# Mutations in a minibinder designed against general stress protein CsbD

The target was general stress protein CsbD from the Terrabacteria group, possibly a single domain of it.

Target sequence: MFKPEMIRDHWTTVQPKLREIWPNLSEQDVQVINGDAELLVTKVREKYNSISRDEIFSKLATYLPVQPVTSVR

Starting binder sequence: SPALKAMLAELKKLRKEADALYKRKKGAIKRAGLEDEWDDIMSRLEMMIGRLEKRIAAGQTDDIDLIQKAQNSFVEDFNALMKKVEALPN

Predicted starting complex, target first:
């Protein structure tokens, strides 16, 4: 299961991916986030309407060593 | 910063309200299968409180608008869960 503290704990891995995934984020936006998952979600949603919190974390999970466990069943 | 302190006070009030609701509705929350959702909301709440306390202690006042937007979004999620829990049969 993906948890918000993984953003903080793996910030050096996540930071360069943010603008690759979401090109409308500026470098300043990424610096302001600084490992804070709530600020990350807020900033991405400011630039990309209609994307949900879960969708944001799903995209980031593909770049982390741990995959979220889905509850689709 | 008066803005950061007001944000912190709001979150602490929500924590107090949630704790009281949990004591009344713990069994209903478990029966409805909402315990994981409850734990997630409370974990997010505690992390946000900690962030504000650190910023206040350090005198950091940059990006208050972004922090406020993040808190407003959380409060919407929080209130939605509290409403759902209040509606549960005991």

All structures and binding changes described here were predicted computationally, not observed.

## Arg51→Lys

Binder Arg51, in helix 2, packed against target Asp36 and formed a salt bridge with it. Predicted binding was essentially unaffected by Arg51→Lys. Lysine kept both interactions, presumably because it is also long and positive, although binder Met48 lost contact with target Glu38. The starting design remained the parent sequence.

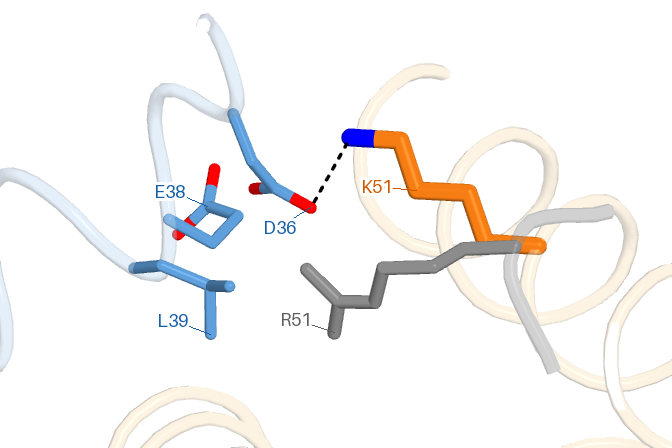
Arg51→Lys near target Asp36, Glu38 and Leu39, with the old side chain gray, the new one orange and target residues blue. Each close-up shows one of several predicted models, with close polar atoms joined by dashes; the discussion ignores those that don't recur across predictions.

## Glu37→Tyr/Asp62→Glu

Neither binder Glu37, in helix 2, nor Asp62, in a loop, steadily contacted the target. For the double mutant, predicted binding improved. Tyr37 packed against the target's C-terminal Arg73, while Glu62 made no lasting contact. The aromatic ring may have added useful packing, but neither mutation was tested alone. Both entered the parent sequence.

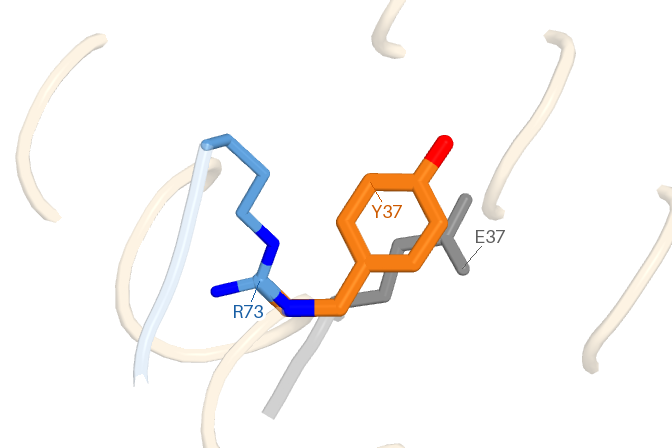
Glu37→Tyr beside target Arg73.

## Asp63→Asn

Binder Asp63, in the loop before helix 3, rested against target Val32. Modelled binding with Asp63→Asn improved. Asparagine kept this contact, although binder Arg44 lost one with target Pro4. A neutral side chain of similar size probably suited the nonpolar valine better than a carboxylate did. The mutation was carried forward.

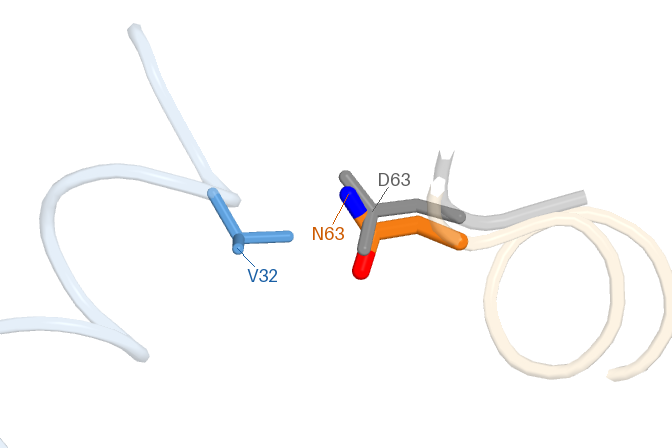
Asp63→Asn beside target Val32.

## Arg51→Lys in the updated parent sequence

Besides its packing and salt bridge with target Asp36, binder Arg51 now donated a hydrogen bond to the backbone of target Gly35. Our calculations indicated that Arg51→Lys disfavored complex formation in this background. Lysine retained the Asp36 interactions but not the hydrogen bond, an uncompensated loss that may explain the difference from the earlier lysine mutant. Arg51 was kept.

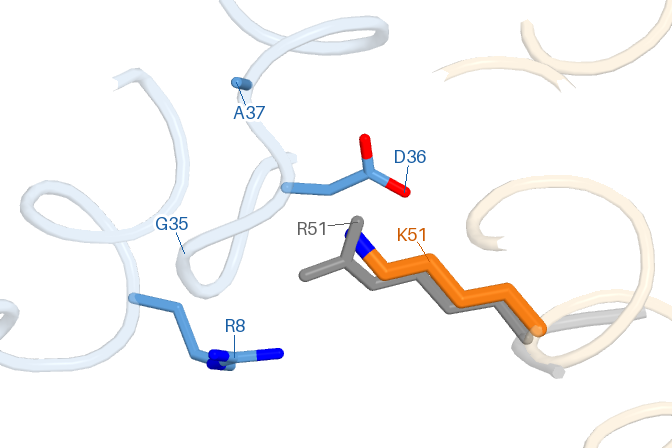
Arg51→Lys with target Arg8, Gly35, Asp36 and Ala37.

## Ile67→Leu

Binder Ile67, in helix 3, only grazed target Leu39. According to the model, Ile67→Leu likely diminished binding sharply. Leucine packed more fully against target Leu39, so the contacts did not explain the decline. The parent sequence was unchanged.

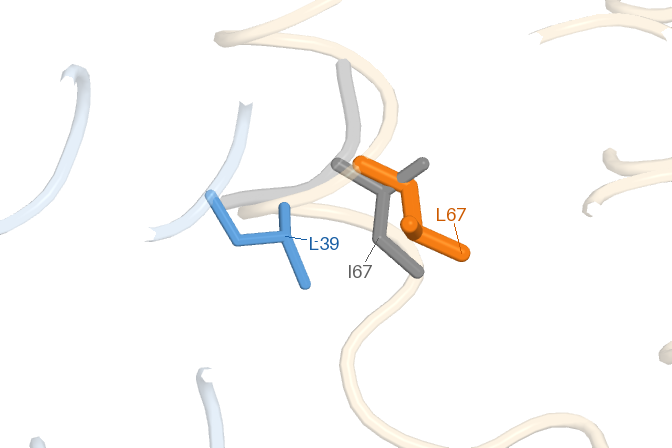
Ile67→Leu beside target Leu39.

## Leu66→His

Binder Leu66, in helix 3, lay against target Leu39, Thr42 and Lys43. Predicted binding was greatly diminished by Leu66→His. The mutant could not be placed confidently on the target. A flat, polar ring was probably a poor match for the surface formed by the aliphatic parts of these helical residues. Leu66 was retained.

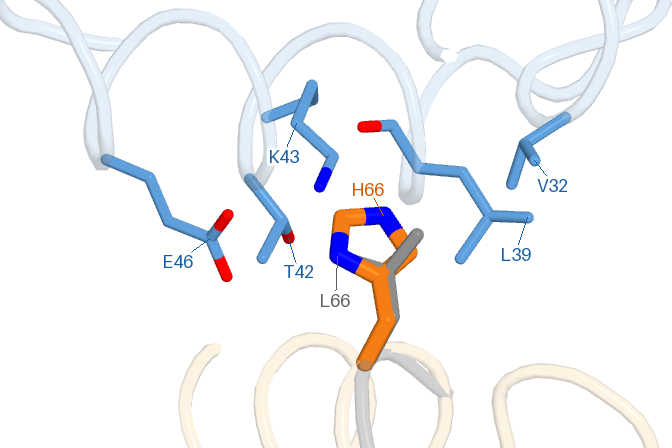
Leu66→His overlaid on the parent pose, with target Val32, Leu39, Thr42, Lys43 and Glu46.

## Arg51→Met

Binder Arg51 engaged both the side chain of target Asp36 and the backbone of target Gly35. For the Arg51→Met mutant, computed binding deteriorated markedly. Methionine only brushed target Asp36 and Leu39. It offered length without charge or a hydrogen-bond donor, which likely left the aspartate without a polar partner. The mutation was dropped.

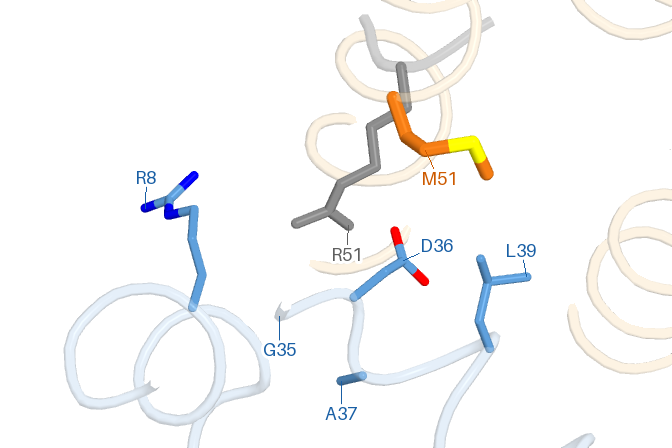
Arg51→Met with target Arg8, Gly35, Asp36, Ala37 and Leu39.

## Arg44→Asp

Binder Arg44, in helix 2, formed a salt bridge with target Glu38 and packed against target Arg53 despite their like charges. Predicted binding with Arg44→Asp worsened greatly. No reliable binding arrangement emerged. Aspartate would remove the salt bridge and could repel target Glu38, and any attraction to Arg53 apparently failed to compensate. The parent sequence kept Arg44.

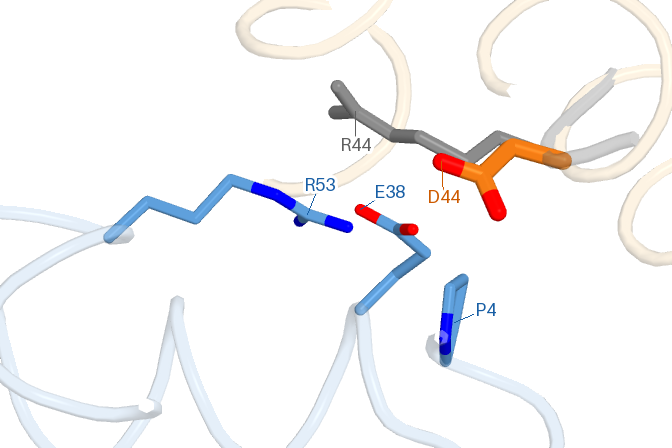
Arg44→Asp overlaid on the parent pose, with target Pro4, Glu38 and Arg53.

## Arg44→Tyr

Tyrosine was next substituted for binder Arg44, the partner of target Glu38 and Arg53. Our calculations indicated that Arg44→Tyr strongly disfavored complex formation. The position of the binder was again uncertain. Both an acidic and a neutral aromatic replacement had fared poorly, suggesting that pairing with target Glu38 mattered more than relieving repulsion from Arg53. Tyrosine was not adopted.

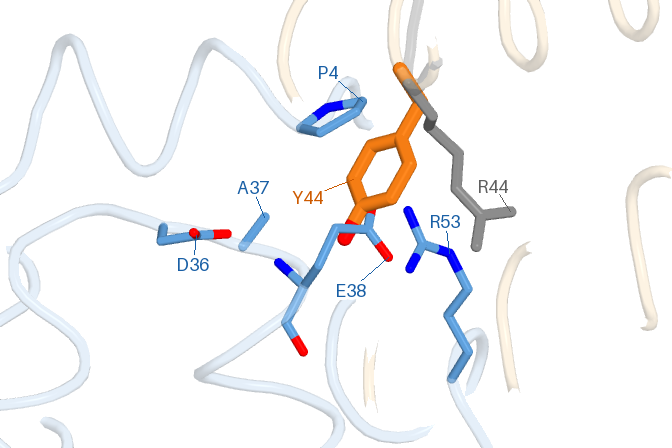
Arg44→Tyr overlaid on the parent pose, with target Pro4, Asp36, Ala37, Glu38 and Arg53.

## Leu66→Arg

Binder Leu66, which covered target Leu39, Thr42 and Lys43, was changed to arginine. In the model, Leu66→Arg likely weakened binding severely. The complex had no well-defined geometry. As with histidine, a larger polar group probably disrupted hydrophobic packing, and its charge may also have repelled target Lys43. Leucine stayed in place.

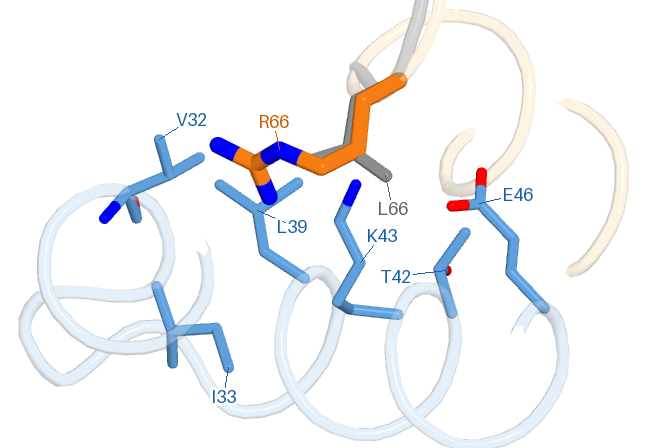
Leu66→Arg overlaid on the parent pose, with target Val32, Ile33, Leu39, Thr42, Lys43 and Glu46.

## Arg51→Ser

Binder Arg51, which contacted target Gly35 and Asp36, was shortened to serine. Predicted binding was largely unaffected by Arg51→Ser. Serine hydrogen-bonded to target Asp36, and binder Arg55, one helical turn away, gained a salt bridge with the same residue. This compensation, absent from the lysine and methionine mutants, may explain why so small a residue was tolerated. The parent sequence was unchanged.

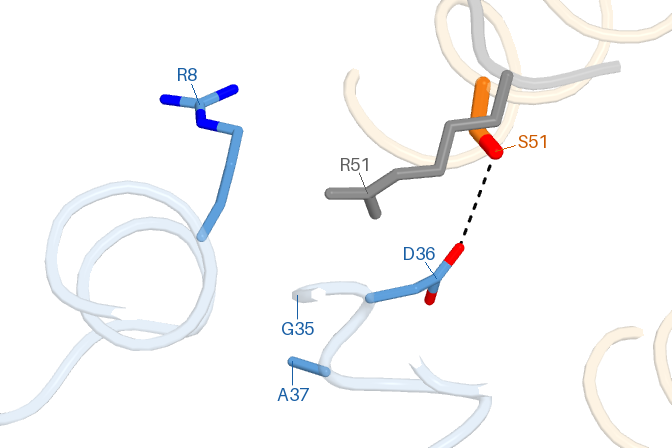
Arg51→Ser with target Arg8, Gly35, Asp36 and Ala37.

## Ala70→Lys

Binder Ala70, in helix 3, packed against target Glu38. For the Ala70→Lys mutant, expected binding deteriorated steeply. The model found no convincing placement for the binder. Although lysine could in principle pair with glutamate, the helices probably approached too closely here to accommodate it. Alanine was retained.

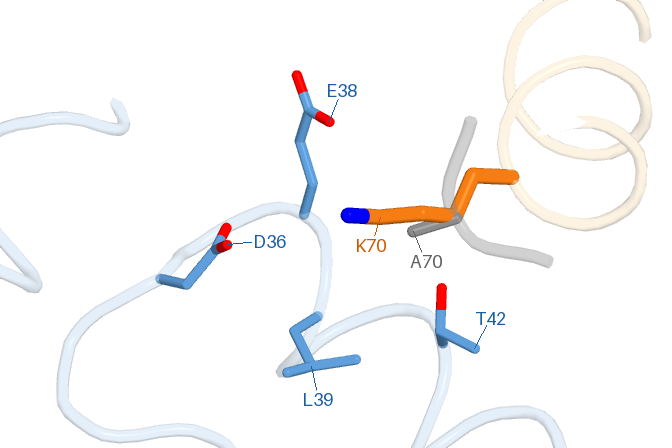
Ala70→Lys overlaid near target Asp36, Glu38, Leu39 and Thr42.

## Asn63→Gly

Binder Asn63 packed against target Val32. Modelled binding with Asn63→Gly worsened greatly. Glycine made only marginal contact with the valine. Binder Ile67 gained packing against target Leu39, while binder Lys69 lost packing against target Glu46. Removing the side chain likely uncovered Val32 and may have loosened the binder loop. Asn63 was kept.

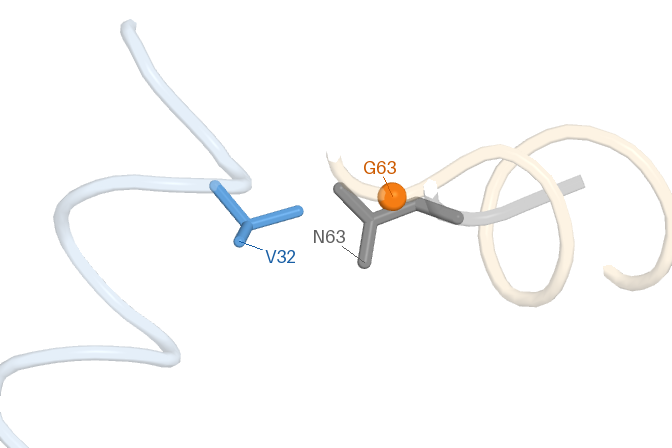
Asn63→Gly beside target Val32.

## Met48→His

Binder Met48, in helix 2, lay against target Glu38. Our calculations indicated that Met48→His disfavored complex formation. Histidine kept that contact, but binder Met47 and Ala70 lost their packing on target Glu5 and Glu38, respectively, and binder Arg51 lost its hydrogen bond to target Gly35. The rigid ring may have displaced neighbors that flexible methionine accommodated. The mutation was dropped.

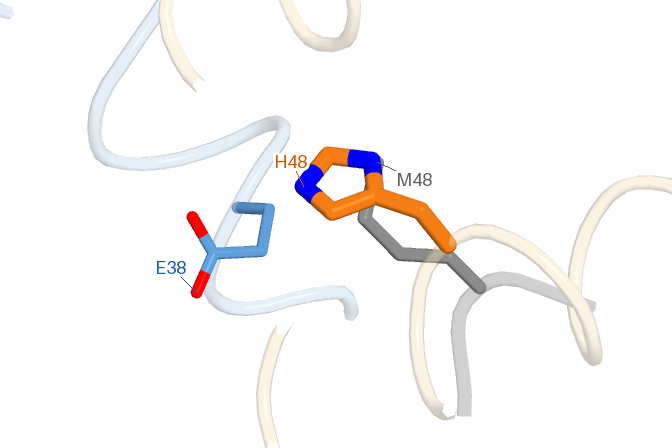
Met48→His beside target Glu38.

## Asp40→Asn

Binder Asp40, in helix 2, made only glancing contact with target Pro4. According to the model, Asp40→Asn likely enhanced binding greatly. Asparagine packed against target Met1 and hydrogen-bonded to the backbone of target Phe2. Binder Arg44 and Met47 gained packing on target Pro4 and Arg8, respectively, while binder Lys69 lost packing on target Glu46. The neutral amide, which can both donate and accept hydrogen bonds, probably helped seat the target's N-terminal segment against helix 2. This mutant became the parent sequence.

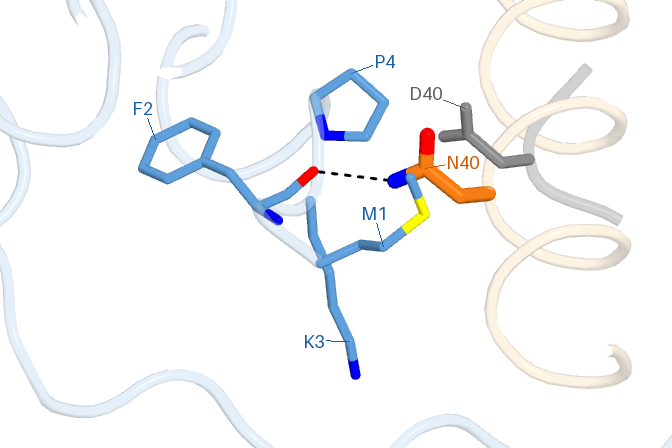
Asp40→Asn with target Met1, Phe2, Lys3 and Pro4.

## Glu35→Asp

Binder Glu35, in helix 2, had no persistent target contact. Predicted binding was essentially unaffected by Glu35→Asp. Aspartate also made none, although binder Lys69 regained packing on target Glu46. Exchanging acidic residues outside the interface probably mattered little. Glu35 was retained.

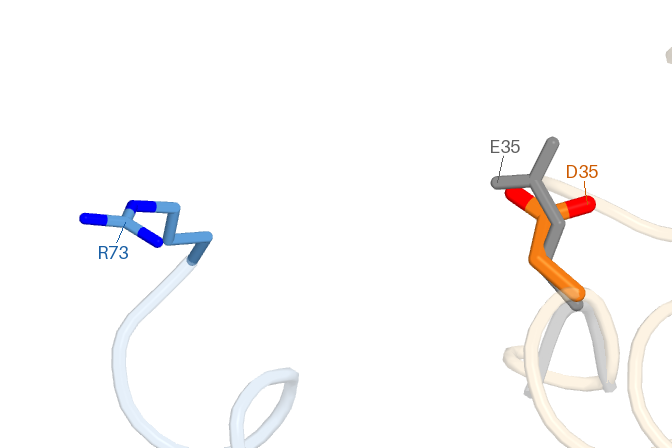
Glu35→Asp shown with target Arg73.

## Final design and preferences of the target

The best design carried Glu37→Tyr/Asp40→Asn/Asp62→Glu/Asp63→Asn. It was predicted to bind far better than the starting design, with a confidently modelled interface.

Final binder sequence: SPALKAMLAELKKLRKEADALYKRKKGAIKRAGLEDYWDNIMSRLEMMIGRLEKRIAAGQTENIDLIQKAQNSFVEDFNALMKKVEALPN

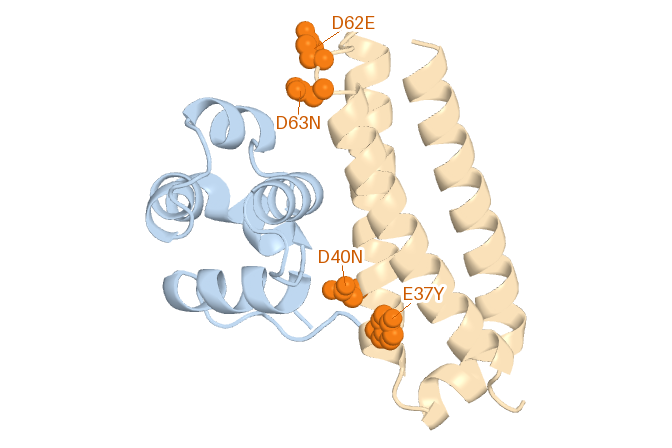
The final complex, with the target pale blue, the binder pale orange and side chains that differ from the start as orange spheres.

On binder helix 2, the predictions favored partners for the target's acidic residues: Arg44 for target Glu38, and Arg51 for target Asp36 and the Gly35 backbone. Serine was tolerated at position 51, where binder Arg55 then supplied the salt bridge. Flexible Met48 was preferred to histidine against target Glu38. The target's N-terminal region was best matched by a neutral amide at binder position 40. It was also covered by binder Met47, on target Pro4, Glu5 and Arg8, and by binder Tyr37, which in the final model lay on target Met1 rather than Arg73.

In the binder loop and helix 3, the predictions favored neutral Asn63 against target Val32, aliphatic Leu66 against target Leu39, Thr42 and Lys43, and small Ala70 against target Glu38. Binder Lys69 packed on target Thr42 and paired with target Glu46, but was never varied.

The calculations argued against aspartate at binder positions 40 and 63, loss of the positive charge at 44, methionine or lysine at 51 in the improved background, glycine at 63, large polar residues at 66 and 70, and leucine in place of Ile67.